A lone histidine sits on a strand at this site, in a patch that mixes aspartates and glutamates with a few hydrophobic side chains. It belongs to a phosphoesterase, or possibly one domain of it, from an unclassified Halobacteriales organism.

The target sequence: MVRIAVFGDTHVPSRADTIPEWVREEVSRADHAIHTGDFDSPEAFEAVQDFAEGDLTAVRGNMDPDLGLPDVEVLDIEGTKLVLTHGTGDLASYERRVTDIAREEGGEEATAIAGHTHQATDTTVEGTRLLNPGSATGADPAPTATMFVLAIEDGTIEVSRHEE

The starting nanobody, numbered sequentially along its chain: QVQLVESGGGLAQAGGSLRLSCAASGRISSTDAMAWFRQPPGKEREFVAAGRWGNGSTYYADSVKGRFTISRDNAKNTVYLQMNSLKPEDTAVYYCAARGLPFSTRPEKYEYWGQGTQVTVSS

This is the structural model for those sequences.
């Protein structure tokens, strides 16, 4: 079983002073961490890299400066495909755009992991699972600070929602 | 389940170059990242460089950026570390490591290890 911490839309320092201690603790307990984008600053990106101890995969969000991050990233965890993209763009097409990218990059069985909306979401769009951990700092318009922890085993992804 | 064998170590002069190889065998598809660590005399094992099989992403410790280059030959299941502009501080046993997740700078996160190859850089 592989455990992955999934968080994003942290917006430090523009919308929150720091990433909550409980988020940092979940990241340290995981086998790997995913940040869905929108760090907002190089200093915030460095801080996340530091407390994740380099055990981090991240994608570029619409509020990010040039941090050298890709727009799309693919993870293959024992045959389970995760396709990461922030989901930048119009919200009316968000679910379609993100799940289309997941199928194109990771195949029909891929799971999309995205951010942007600040809304914790676990849904299925035309047969493709879409996971959004919300905002780990509770940045507007998020109602509260949230993150996901994934347990991956035998092609199954179990999602645990953690919130403040 | 995965075996790693380093080669290419030896003696070099400061300013010189060496190329290390790490040949992987077994269930290589169960690994995502390959990394180089080193252990200087009397010190803890420290991260040097890492790469991923799939997309070719690489990461380097600050002390080796611009001097060392990690590369791979997927047909031979081999990862290379090209070490240029060598310094006496680069003297260490160099280890290849692999794991089933993207790379980490922490040695305890790696499942598979090679035997190590000695690199000695004289002034």
């Amino acid at each position: 079983m592989v455990r992955i911490a999934v968080f994003g839309d942290t917006h430090v320092p523009s919308r929150a002073d720091t990433i909550p201690e409980w988020v940092r603790e979940e990241v340290s307990r995981a086998d790997h961490a995913i940040h869905t984008g929108d760090f907002d600053s190089p200093e915030a990106f460095e801080a996340v890299q530091d407390f994740a101890e380099g055990d981090l995969t991240a994608v570029r969000g619409n509020m990010d400066p040039d941090l050298g991050l890709p727009d799309v990233e693919v993870l293959d965890i024992e045959g389970t495909k995760l396709v990461l993209t922030h989901g930048t763009g119009d919200l009316a097409s968000y679910e379609r755009r993100v799940t289309d990218i997941a199928r194109e990059e990771g195949g029909e069985e891929a799971t999309a992991i995205a951010g942007h909306t600040h809304q914790a979401t676990d849904t299925t769009v035309e047969g493709t699972r879409l996971l959004n951990p919300g905002s780990a700092t509770g940045a507007d318009p998020a109602p509260t600070a949230t993150m996901f922890v994934l347990a991956i085993e035998d092609g199954t992804i179990e999602v645990s929602r953690h919130e403040e | 389940q995965v075996q790693l064998v380093e080669s290419g170590g030896g003696l070099a002069q400061a300013g010189g170059s060496l190329r290390l190889s790490c040949a992987a065998s077994g269930r290589i598809s169960s690994t995502d990242a390959m990394a180089w660590f080193r252990q200087p005399p009397g010190k803890e094992r420290e991260f040097v460089a890492a790469g991923r099989w799939g997309n070719g992403s690489t990461y380097y410790a600050d002390s080796v950026k611009g001097r060392f280059t990690i590369s791979r030959d997927n047909a031979k299941n081999t990862v290379y570390l090209q070490m240029n502009s060598l310094k006496p501080e680069d003297t260490a046993v160099y280890y290849c490591a692999a794991r089933g997740l993207p790379f980490s700078t922490r040695p305890e996160k790696y499942e598979y290890w090679g035997q190590g190859t000695q690199v000695t850089v004289s002034s």

Nothing here is measured in a lab: the structures are computed, and each outcome is a model's judgment of the interface.

What happens if we swap the binder's arginine 52 to phenylalanine? This CDR2 residue forms a salt bridge with the target's Glu73 and a hydrogen bond to the Val74 backbone. Predicted affinity decreases. The model cannot place the variant reliably, probably because an aromatic ring supplies neither interaction.

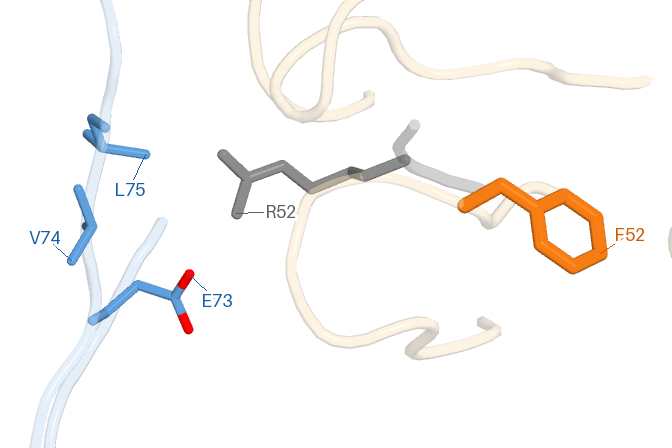
Arginine 52 to phenylalanine near target Glu73 and Val74, with the old side chain gray, the new one orange and the target blue. Here and below, any dashes link polar atoms that lie close in one sampled model; the text counts only contacts that most of the models share.

How about phenylalanine 103 to asparagine, in CDR3, where the ring only grazes the target's Gly54 and Asp55? Predicted affinity holds about level. Asn103 hydrogen-bonds to the Gly54 backbone, so the ring seems dispensable, but the starting design stays.

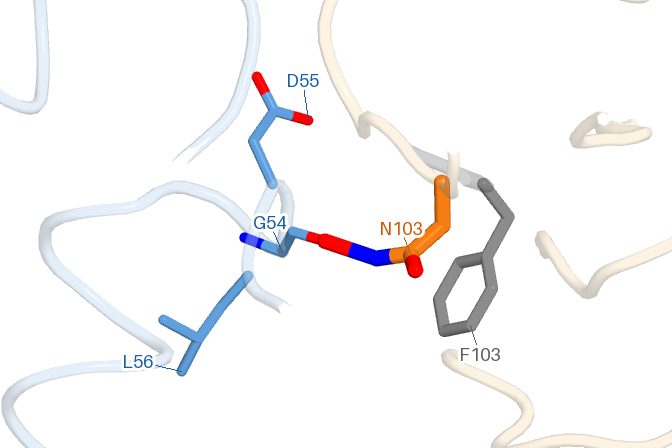
Phenylalanine 103 to asparagine, beside target Gly54 and Asp55.

Can CDR2 take arginine 52 to methionine together with asparagine 55 to aspartate? Both original residues engage the target's Glu73. The pair is predicted to bind worse, and its pose is uncertain. Removing a positive charge and adding a negative one plausibly suits a glutamate poorly, though the swaps cannot be judged separately.

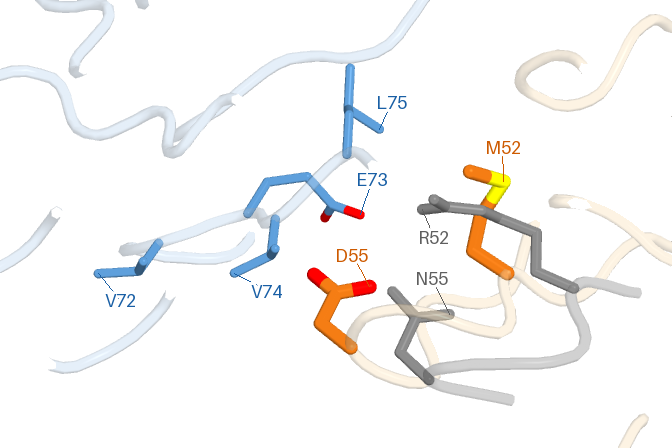
Arginine 52 to methionine and asparagine 55 to aspartate, near target Glu73 and Val74.

What of leucine 101 to asparagine with serine 104 to histidine? In CDR3, Leu101 rests against the target's Val2, Asp31 and Ile77, while Ser104 skims Glu53, Gly54 and Asp55. Predicted affinity falls. No dependable pose emerges; lost hydrophobic contact or added bulk could be responsible.

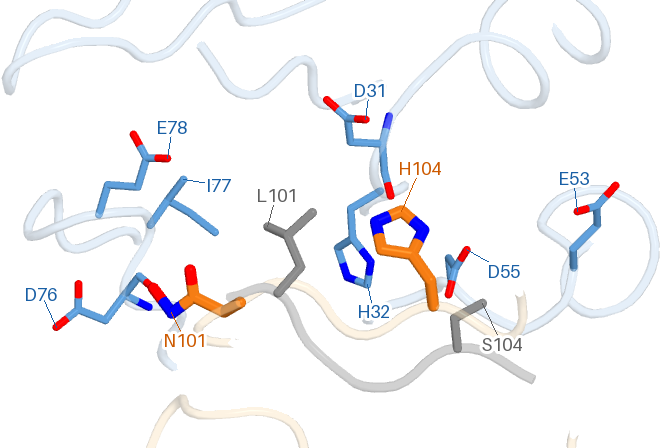
Leucine 101 to asparagine and serine 104 to histidine, with target Asp31, Asp55 and Ile77.

Suppose this round takes leucine 101 to isoleucine and glycine 100 to glutamate, the glycine lying just within reach of the target's Asp76? The variant is predicted to bind worse, with no settled placement. Charge repulsion, a stiffer loop or the reshaped hydrophobic side chain might each contribute.

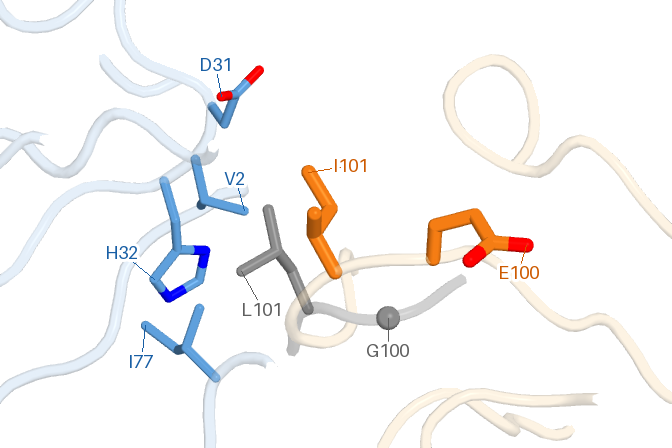
Glycine 100 to glutamate and leucine 101 to isoleucine, near target Val2, Asp31 and Ile77.

What does proline 102 to leucine do, given that this CDR3 ring leans on the target's His32? It lowers predicted affinity and leaves the pose in doubt. Proline restrains the backbone, so it may hold the loop in a shape that fits.

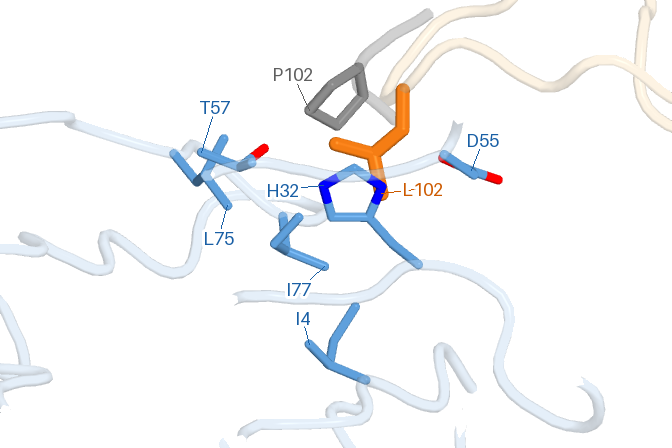
Proline 102 to leucine, among target His32, Leu75 and Ile77.

Is arginine 99 to lysine an even trade? The CDR3 arginine hydrogen-bonds to the backbone of the target's Asp31 and pairs with Asp55. With lysine, predicted affinity decreases and the model finds no firm pose. The charge is unchanged, so arginine's reach or its broader hydrogen-bonding group may matter.

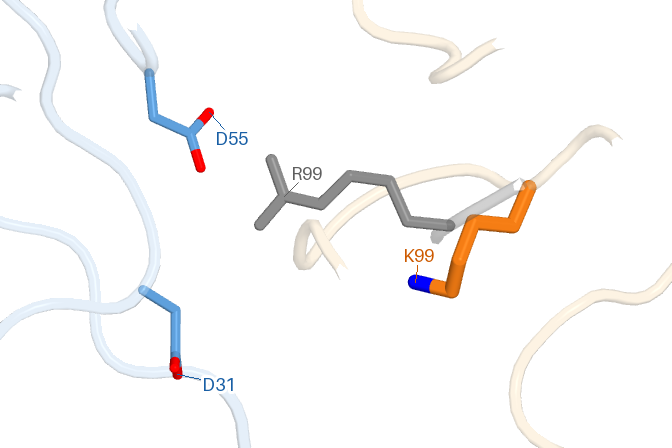
Arginine 99 to lysine, beside target Asp31 and Asp55.

And the reverse, lysine 109 to arginine? This CDR3 lysine bonds to the backbone of the target's Ala30 and forms a salt bridge with Asp55. Predicted affinity increases, making this the best design so far. Arg109 keeps the Ala30 bond and pairs with Asp31 instead, while the binder's Ser104 gains a hydrogen bond to target Asp55. The forked guanidinium group probably spans this acidic loop more readily.

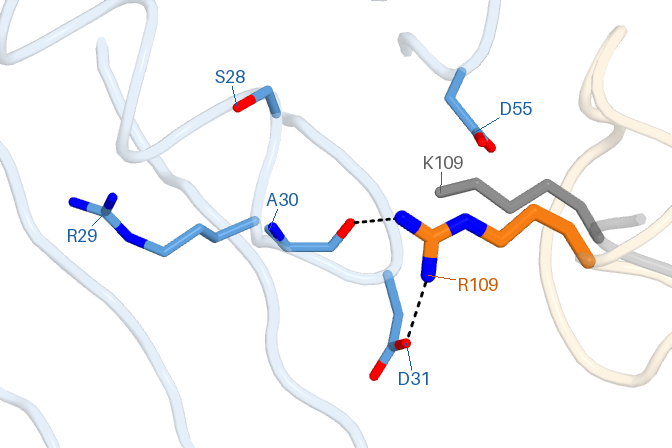
Lysine 109 to arginine, near target Ala30, Asp31 and Asp55.

What if that design takes phenylalanine 103 to asparagine plus threonine 105 to alanine? The ring brushes the target's His32, Gly54 and Asp55, and the threonine lies against Glu53 and bonds to its backbone. The result is predicted to bind far better, and both swaps carry forward. Asn103 bonds to the target's Gly54 backbone, and Ala105 keeps a backbone-to-backbone bond with Glu53. In CDR1, the binder's Thr31 gains contact with target Leu75 and Asp76, although the binder's Asn55 lets go of Glu73 and its Arg109 loses the Asp31 salt bridge. Smaller side chains may let the loop settle, but alanine is never tried alone, so neither swap takes the credit.

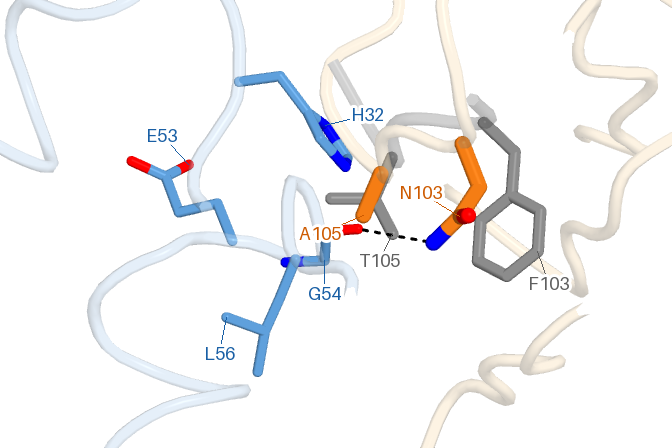
Phenylalanine 103 to asparagine and threonine 105 to alanine, with target His32, Glu53 and Gly54.

How does serine 104 to leucine fare, where the serine hydrogen-bonds to the target's Asp55? Predicted affinity drops sharply, and the binder has no trustworthy placement. Leucine cannot make that bond and probably crowds the spot.

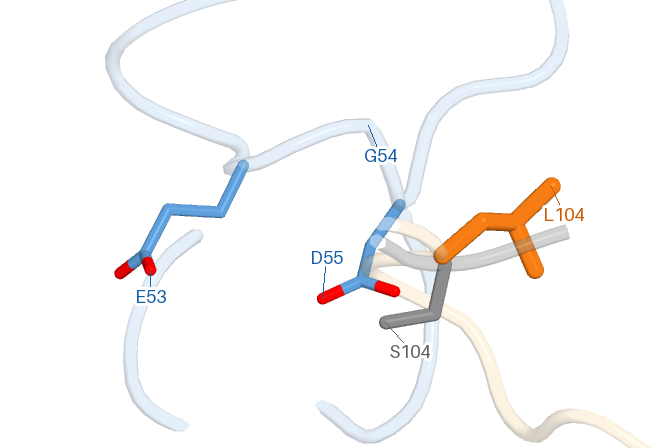
Serine 104 to leucine, laid onto the earlier design's pose, near target Glu53, Gly54 and Asp55.

What about serine 57 to asparagine, in CDR2? The serine hardly reaches the target's Ala58, Leu69 and Glu73. This one is predicted to bind better and becomes the best design so far. The new side chain meets the target's Thr57 and Ala58 and hydrogen-bonds to the Ala58 backbone, apparently thanks to its extra length. The gain comes even though the binder's Arg99 loses its salt bridge to target Asp55.

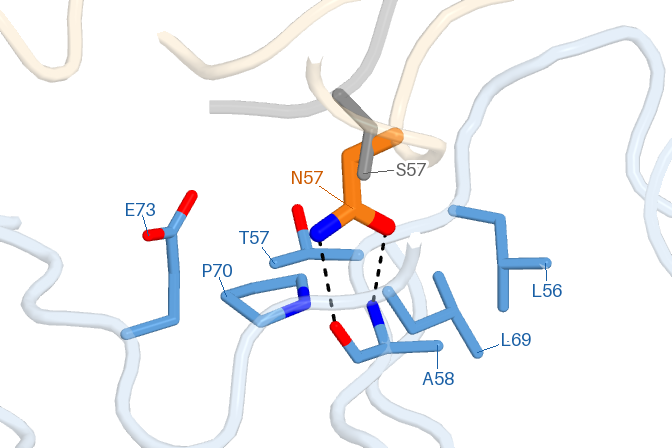
Serine 57 to asparagine, beside target Thr57 and Ala58.

Now, what follows from threonine 31 to asparagine with proline 102 to aspartate? The threonine touches the target's Leu75 and Asp76, bonding to the latter's backbone, and the proline now nestles against His32, Leu75 and Ile77. Predicted affinity decreases greatly. Asn31 bonds to the target's Val74 and Asp76 backbones, and Asp102 to target Thr57, but position 102 loses Leu75 and Ile77. The paired swaps leave the cause open.

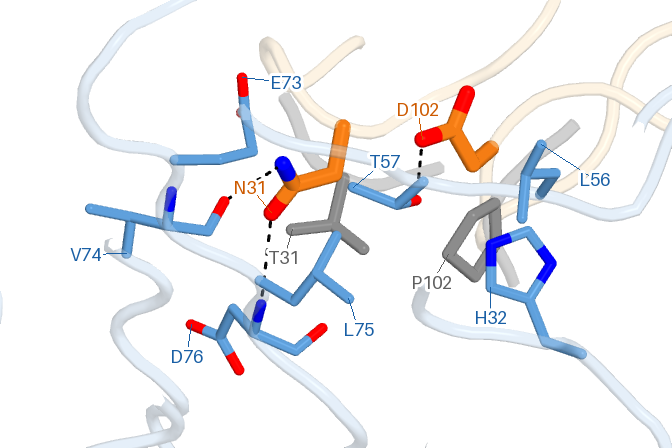
Threonine 31 to asparagine and proline 102 to aspartate, with target His32, Thr57, Leu75 and Asp76.

What does proline 102 to aspartate do alone, starting from those same ring contacts? It too is predicted to bind far worse, so this swap suffices for a large loss. Asp102 bonds to the target's Thr57 but gives up Ile77; the binder's Leu101 slips off target Val2, and its Asn103 loses a backbone bond to His32. As with leucine here, removing the ring seems to unsettle the loop, and a charge probably fits this partly hydrophobic surface poorly.

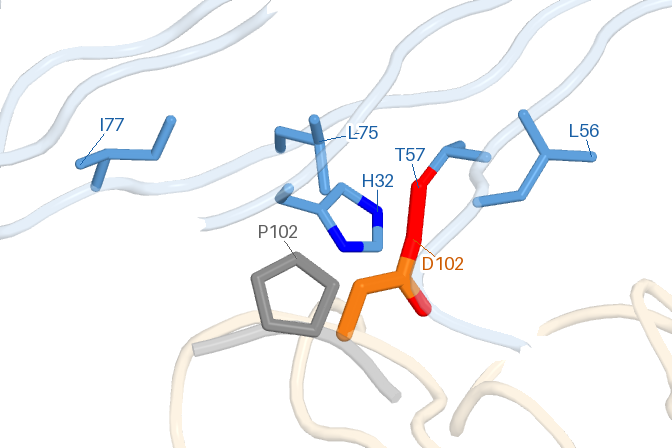
Proline 102 to aspartate, among target His32, Thr57, Leu75 and Ile77.

And leucine 101 to isoleucine by itself, with the leucine resting on the target's Val2 and Ile77? A large decrease in predicted affinity follows. Isoleucine touches Val2 and Asp31 but misses Ile77, suggesting that shape matters as well as greasiness.

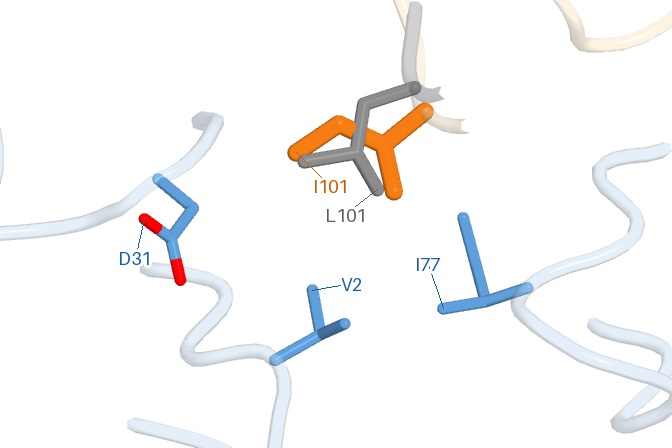
Leucine 101 to isoleucine, near target Val2, Asp31 and Ile77.

What if proline 102 to aspartate comes with proline 107 to isoleucine? The first ring meets the target's His32, Leu75 and Ile77, while the second has no lasting target contact. The pair is predicted to bind much worse. Ile107 also stays clear, and Asp102 again trades hydrophobic contact for a bond to target Thr57, which likely accounts for the loss.

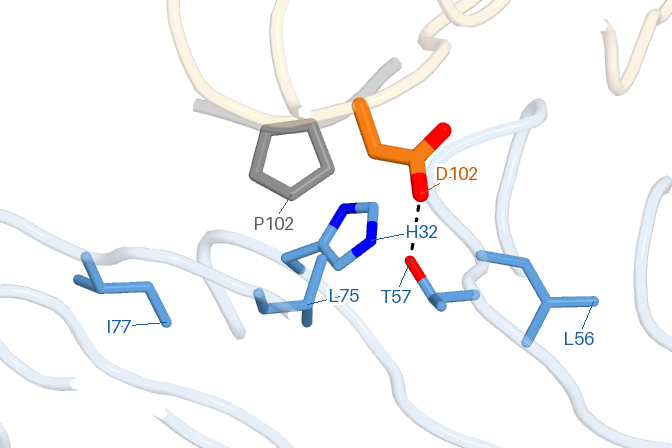
Proline 102 to aspartate, with target His32, Thr57, Leu75 and Ile77.

How about asparagine 55 to phenylalanine, at a CDR2 position that now only skirts the target's Glu73? Predicted affinity falls steeply. The phenylalanine is just as peripheral, so the contacts do not explain this result.

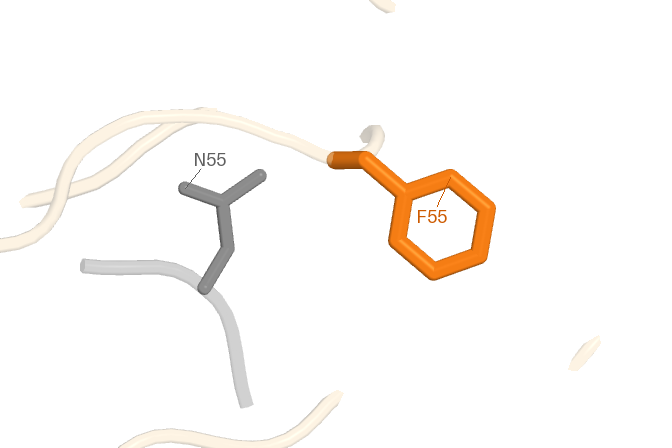
Asparagine 55 to phenylalanine, with the old binder laid onto the new pose and no target residue close enough to draw.

The best design overall carries Asn57, Asn103, Ala105 and Arg109. It has a confidently modelled interface and is predicted to bind far better than the start.

Its sequence: QVQLVESGGGLAQAGGSLRLSCAASGRISSTDAMAWFRQPPGKEREFVAAGRWGNGNTYYADSVKGRFTISRDNAKNTVYLQMNSLKPEDTAVYYCAARGLPNSARPERYEYWGQGTQVTVSS

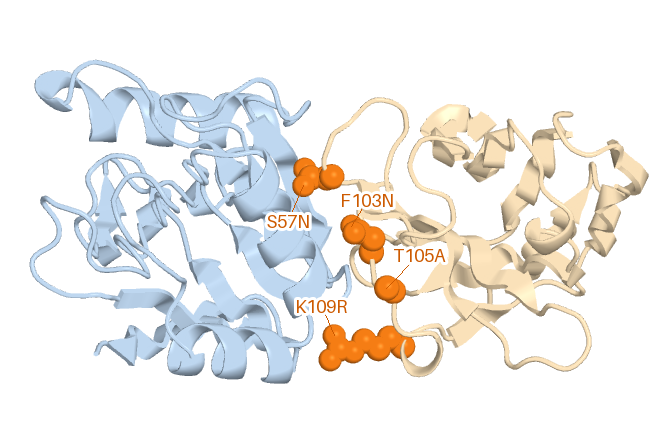
The whole final complex, with the target pale blue, the binder pale orange and the changed side chains as orange spheres.

So what does this target want? The predictions favor a hydrophobic core of binder Leu101 and Pro102 against the target's Val2, His32, Leu75 and Ile77. Around it they favor arginines: the binder's Arg52 facing target Glu73, Arg106 facing Glu53 and Asp55, and Arg109 facing Asp31 and Asp55, with arginine also preferred to lysine at 99.

They also favor compact residues that bond to the target's backbone, namely the binder's Thr31, Asn57 and the Asn103 and Ala105 pair, along with Ser104 for the side chain of target Asp55. They count against replacing Leu101 or Pro102, even conservatively, against removing the charge at binder position 52, and against bulky hydrophobic side chains at binder positions 55 and 104.